# Tuning an antibody Fv against FN1394

An arginine projects from a helix of the UPF0122 protein FN1394, from Fusobacterium nucleatum subsp. nucleatum, into a cluster of acidic residues on an antibody Fv. It marks the heavy-chain side of the site explored here.

Target sequence: MILDEFVEIANLLEIYSSLLSEKQKEYLEDHFENDLSLSEIAKNNNVSRQAIYDNIKRGVALLYDYEDKLKFYQMKKNIRKELVDLKEDFTKENLEKIIENLL

Starting Fv: VH: EVQLVQSGAEVKKPGASVKVSCKASGYTFTDYSMHWVRQAPGQGLEWIGGIDPESGAAYYRRKFQGRVTMTADTSTSTVYMELSSLRSEDTAVYYCAREALFEEAEVTVVAYWGQGTLVTVSS VL: DVQVTQSPSSLSASVGDRVTITCRSSQSLESYDYGNNLSWYLHKPGKAPQLLIYDASNRASGVPDRFSGSGSGTDFTLTISSLQPEDFATYYCLQEPLYGYTFGQGTKVEIK

Structure prediction before any mutation:
């Protein structure tokens, strides 16, 4: 896994995990949050490594599909950037601009 | 036998949209993801995105996010790719491609390709 | 995104020559237990791409044994042991880093 995508998927999983099936959520959390290898997950669940890989691929596709439609991660990132910028130039006017853009 | 048959060539003006179809046969349509790949003149192959026809989940290369939509119609075993806000740089041959499972190696690999659809974007 | 770089961008060779094309990935997928997930394709104008090699070293069905693949981690090689007239084409490596696919930029092989 590329470090950037791994972090991105973990963030999407944190936002959207309740929309996944219980088994799919479990596999994705095991891999992306708990650092289990696909072989370890497969052994723990008595299935093949390829079955785990395919399930994780389908789950990741769902996470990206949810983000494409809902944009919660992008919104979170945009708000964080605006707040960081506000820390560097804190005025009532700049705060009001952020509030206005969220409407 | 796995077959992927694409719709015919399209000529479009900048700013328009194009919708290319890929009709699959010879396998259980919902068992495998379908991908779209393009090649512009003088350029290499470029992955655009993919769709899981079982769930309908679609996922796109970041560069195409916001301009591309992929859908699957399980009743006709057909995948569609729609690209909007066309520019001259979108002139390319567009391929659909399906994964295959090679069980001996325990890997899934893109192995089956449609014939390609030329999309030309010109003023 | 995984970056995949092919070398060379083009080459000219004679029938019977040994040809070597390299593909370098920006990160190894083996450390994540994903395998190498690297494939090689042949592409001729007006035709669909054709799978040659999958999982770094496995020849696809019907592919002549003059084609071979090797490598692991980040460095991969396609070798054509004795170039034939039908082998002039553009060759691509492809890697799937779990989500999405990344092609190398291609290597055009021209027959002298």

All structures and outcomes are computed rather than measured, with each mutation's effect inferred from how a structure prediction model scores the interface. HC and LC mark the antibody's heavy and light chains, each numbered sequentially, and residues without a chain label belong to the target.

The arginine, R58, forms salt bridges with HC D52 and HC E54, while its neighbor K57 pairs with HC E99 and LC E96. CDR-L3 covers a nonpolar stretch that includes I56, V60 and Y64, and CDR-L1 reaches from the target's N-terminus to R49. Each candidate is made from the baseline, the best design so far, and compared with it.

## Around R58 and Y53

The first candidate, HC S33F, is far inferior to the starting Fv by the score. The serine, in CDR-H1, has no stable contact with the target. With phenylalanine, the complex cannot be modelled reliably, so there are no trustworthy contacts to explain the drop. The baseline keeps serine.

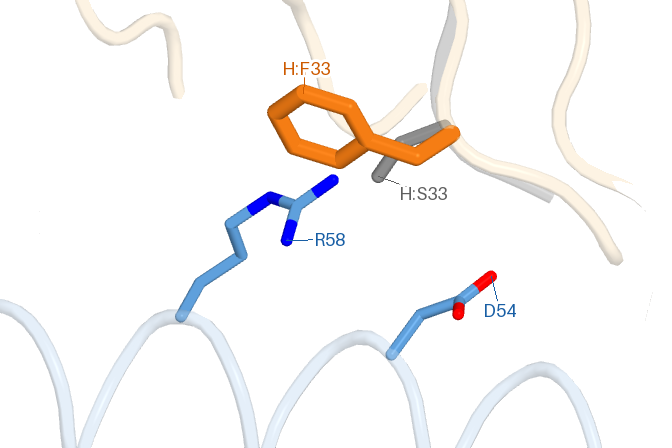
HC S33F near target D54 and R58, with the old binder overlaid on the new pose; close-ups show the old side chain in gray, the new in orange and target residues in blue. Only one of the repeated predictions is pictured each time, with dashes for its possible hydrogen bonds; only those that persist from model to model count as bonds in the text.

LC N37D leaves predicted affinity about where it was. The CDR-L1 asparagine hydrogen-bonds to Y53, whereas the similarly sized but charged aspartate finds no lasting partner. A salt bridge appears between HC E106 and R49 and may offset the loss. The mutation is not kept.

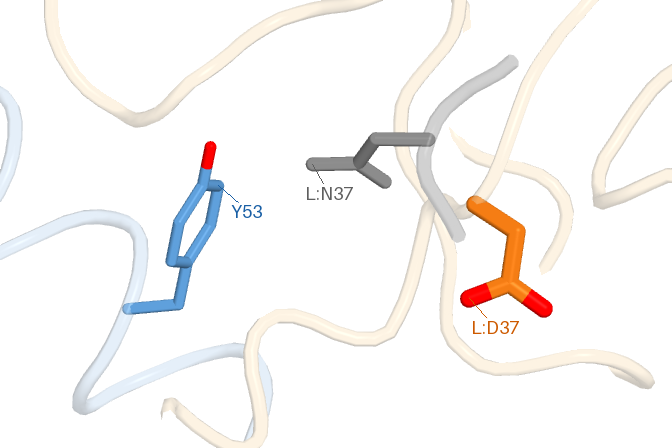
LC N37D beside target Y53.

With HC D52Q in CDR-H2, the score is essentially unchanged, and the baseline stands. Neutral glutamine gives up the salt bridge to R58 but still rests against it. HC E54 continues to pair with the arginine, which may make the aspartate's charge dispensable.

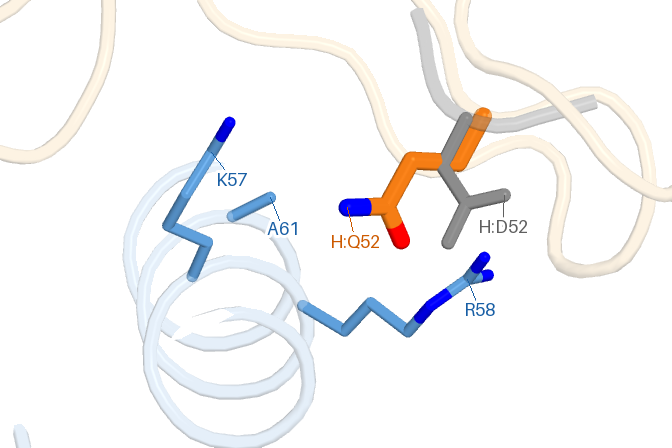
HC D52Q with target K57, R58 and A61.

## CDR-H3 at R49 and Q50

HC E106R is expected neither to help nor to hurt. Both residues hydrogen-bond to R49 through their backbone, a contact that needs no particular side chain. The new arginine also lies against R49, and that packing may balance the cost of bringing positive charges together. Glutamate stays.

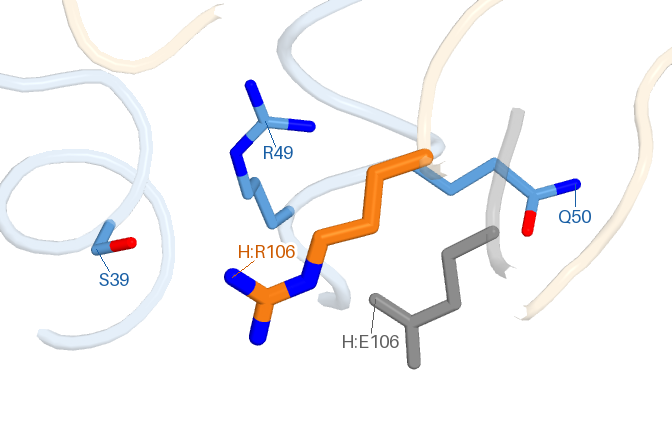
HC E106R with target S39, R49 and Q50.

The candidate carrying HC L101Y scores about level with the baseline and is set aside. Leucine packs against Q50, while the larger tyrosine only grazes it, so the extra bulk seems to add nothing there. The HC D52 salt bridge to R58 also disappears, again with no evident net cost.

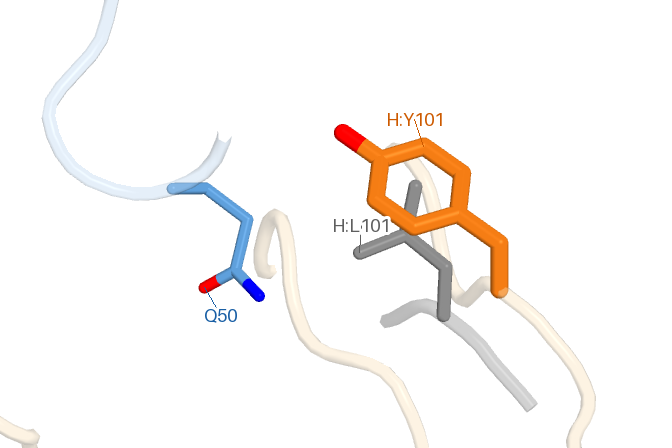
HC L101Y beside target Q50.

## The light-chain loops at V60 and R49

With LC Y99I, predicted affinity rises. The CDR-L3 tyrosine lies against V60 and Y64, and isoleucine keeps those contacts while also reaching A61. A compact, branched hydrocarbon plausibly fits this nonpolar helix face better than a long ring with a polar tip. Elsewhere, LC Y32 gains packing and a hydrogen bond at target L3. This candidate becomes the baseline.

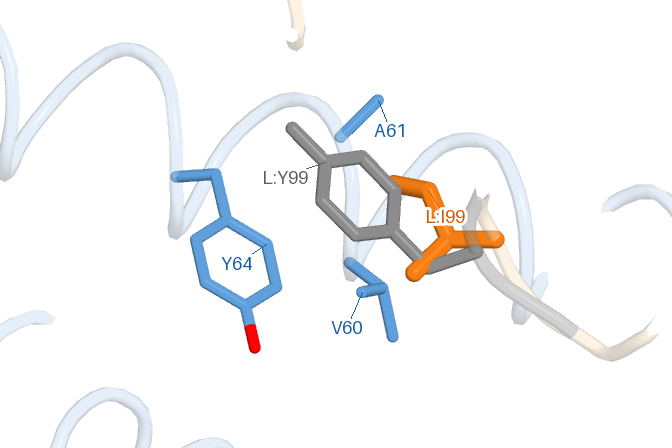
LC Y99I with target V60, A61 and Y64.

LC G35A makes no appreciable difference to the score. At this CDR-L1 position, glycine and alanine both merely brush R49, so the added methyl group has little to engage. It is not carried forward.

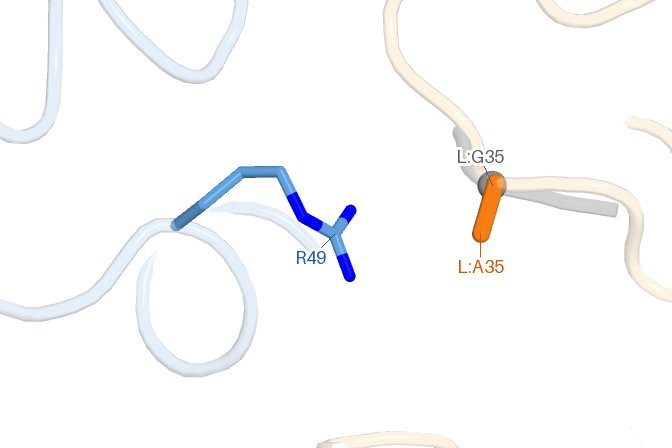
LC G35A near target R49.

## CDR-H1 and CDR-H2 along the helix

HC A58L is expected to give a much weaker binder, so the baseline keeps alanine. The backbone hydrogen bond from this CDR-H2 position to D65 survives, but leucine adds no target contact. Meanwhile HC A57 loses its packing against D65, and the salt bridges from HC R62 to E8 and HC E99 to K57 vanish. The bulkier side chain may shift how the heavy chain sits, at a cost that new contacts elsewhere do not repay.

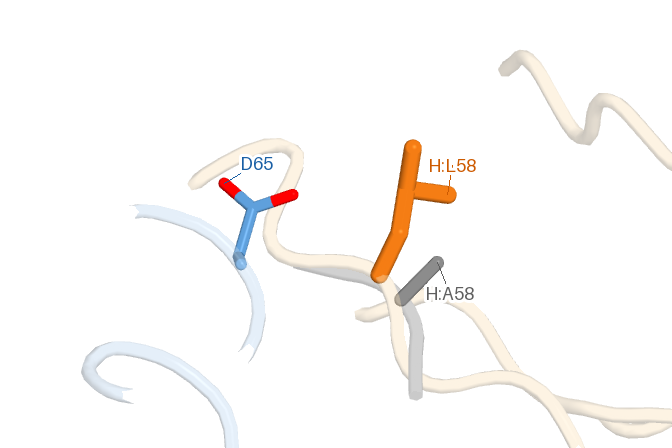
HC A58L beside target D65.

For HC D31G in CDR-H1, predicted affinity holds steady. Although the aspartate's backbone hydrogen-bonds to R58 in the starting model, it only skims R58 in the current baseline, as does glycine. The side chain appears to contribute little, and the baseline is unchanged.

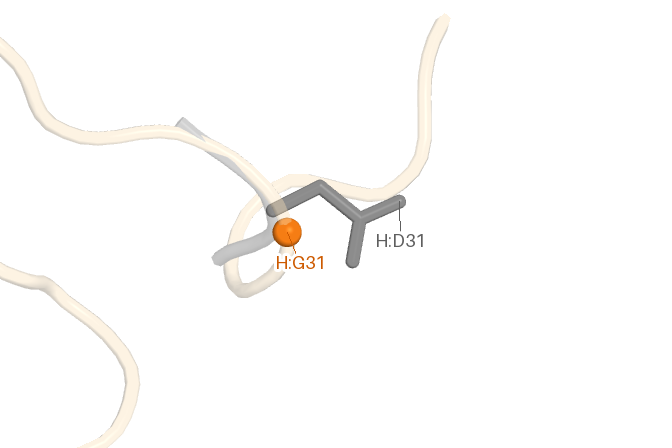
HC D31G, with no target residue close enough to be drawn.

HC A57G is expected to hurt and is dropped. The CDR-H2 alanine nestles against A61, L62 and D65, whereas glycine makes only glancing contact with L62 and D65. The neighboring hydrogen bond from HC A58 to D65 goes too. Removing the methyl group probably costs packing and loosens the loop.

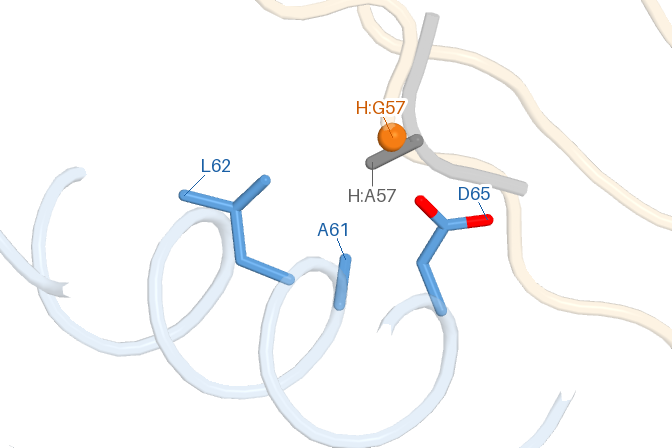
HC A57G with target A61, L62 and D65.

HC S33F, now made on the baseline carrying LC Y99I, is superior by the score and is carried forward. Where serine has no steady partner, the phenylalanine ring packs against K57, R58 and A61. Lysine and arginine have long hydrocarbon stems, so even a charged patch can offer a ring somewhere to rest.

The same mutation scores far worse in the starting Fv, and the only sequence difference between the two cases is LC Y99I. Both LC I99 and HC F33 reach A61, so the ring might need room that the tyrosine denies it. That remains an inference, but it is clear that a mutation's outcome can depend on its background.

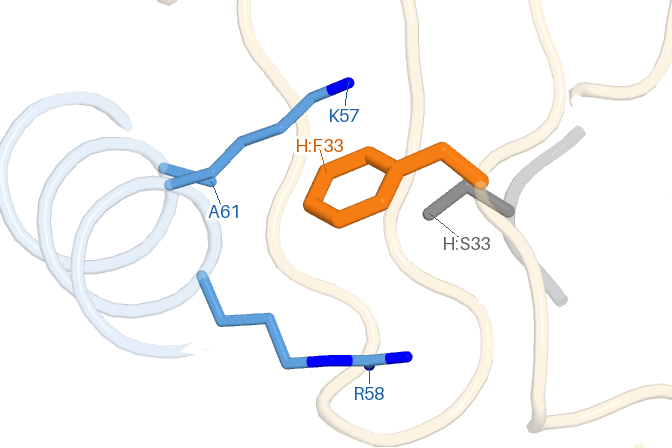
HC S33F with target K57, R58 and A61.

## The light chain at S39 and the target's N-terminus

LC D33G yields a candidate with about the same predicted affinity. The CDR-L1 aspartate packs against L38 and hydrogen-bonds to S39 and, through its own backbone, to R49. Glycine retains only faint contact with L38 and R49. Exposed hydrogen bonds compete with water and may be worth little here, or new light-chain packing against I2 may compensate. Aspartate remains in the baseline.

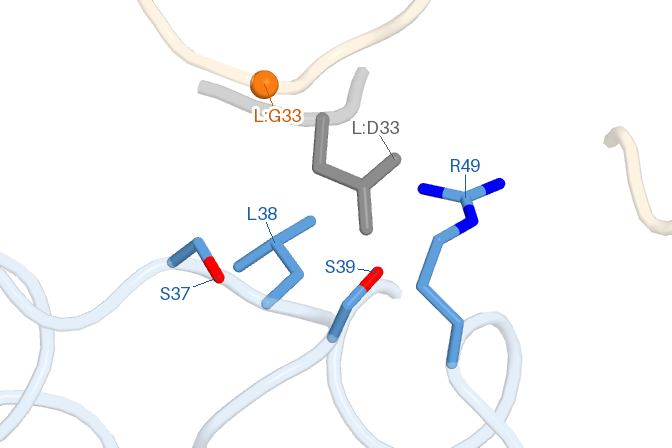
LC D33G with target S37, L38, S39 and R49.

LC Q27W, also in CDR-L1, is neither superior nor inferior by the score. Glutamine already lies against target M1 and L3, and tryptophan adds packing with F6 and a hydrogen bond to the M1 backbone. Other contacts are lost, including that of LC Y34 with Y53, so gains and losses may cancel. The mutation is left out.

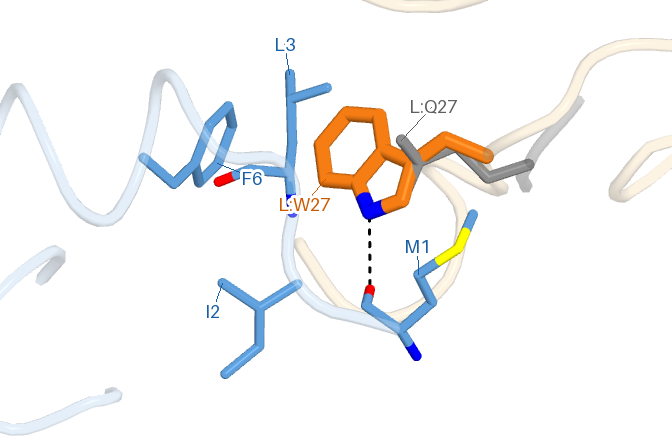
LC Q27W with target M1, I2, L3 and F6.

LC G100F is expected to make a stronger binder, and it joins the baseline. The CDR-L3 glycine has no consistent target contact, while phenylalanine packs against E5 and Y64. The ring seems to fill unused space beside LC I99, extending the nonpolar cover over Y64.

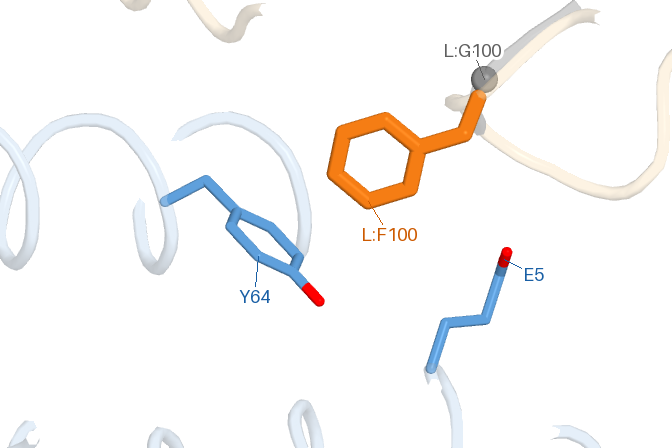
LC G100F with target E5 and Y64.

## CDR-H3 beside R49

HC E106K has no clear effect on predicted affinity and is not adopted. Like arginine before it, lysine preserves the backbone hydrogen bond to R49 and packs against that residue despite their shared charge. Tolerance of either charge suggests that the backbone matters more here than the side chain.

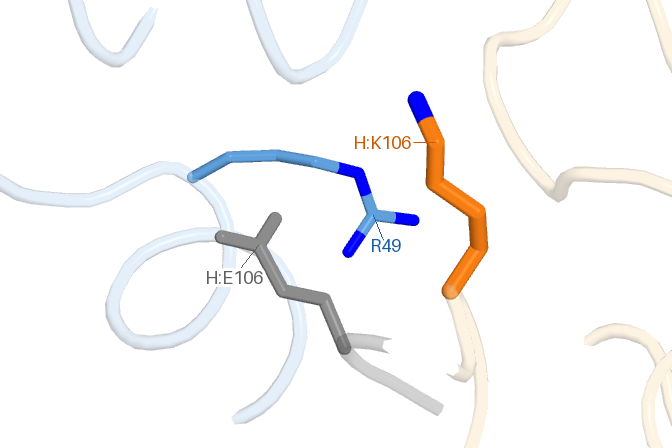
HC E106K beside target R49, with the old binder overlaid on the new pose.

## The whole interface

The best design is HC S33F + LC Y99I + LC G100F. It is far superior to the starting Fv by the score, and its interface is predicted with confidence.

Final Fv: VH: EVQLVQSGAEVKKPGASVKVSCKASGYTFTDYFMHWVRQAPGQGLEWIGGIDPESGAAYYRRKFQGRVTMTADTSTSTVYMELSSLRSEDTAVYYCAREALFEEAEVTVVAYWGQGTLVTVSS VL: DVQVTQSPSSLSASVGDRVTITCRSSQSLESYDYGNNLSWYLHKPGKAPQLLIYDASNRASGVPDRFSGSGSGTDFTLTISSLQPEDFATYYCLQEPLIFYTFGQGTKVEIK

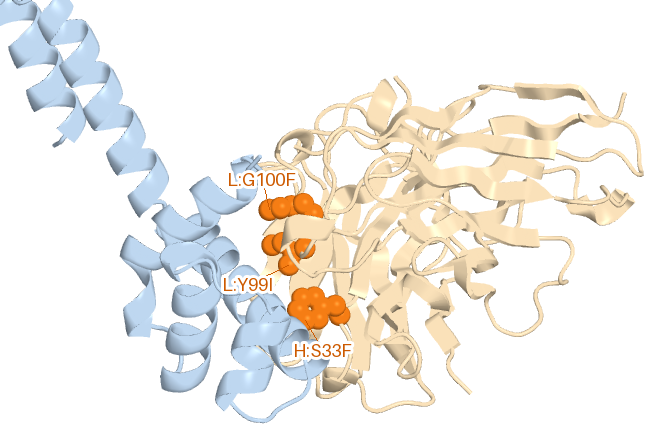
The final complex, with the target in pale blue, the Fv in pale orange and the side chains that differ from the start as orange spheres.

The predictions favor close nonpolar packing along the target helix from K57 to Y64. That means a branched aliphatic residue at LC 99, an aromatic ring at LC 100 and another at HC 33, the last favored only with LC I99 in place. In CDR-H2 they favor alanine at both HC 57 and HC 58, next to D65.

Around this core, the final model retains the salt bridges from HC E54 to R58, HC E99 to K57 and HC R62 to E8, along with packing by LC Y32, LC Y34 and LC L98, although no candidate tests these positions directly. The substitutions tried at HC 31, 52, 101 and 106 and at LC 27, 33, 35 and 37 make little predicted difference. The changes to avoid, according to the predictions, are trimming HC 57 to glycine, enlarging HC 58 to leucine, and placing phenylalanine at HC 33 while LC 99 is still tyrosine.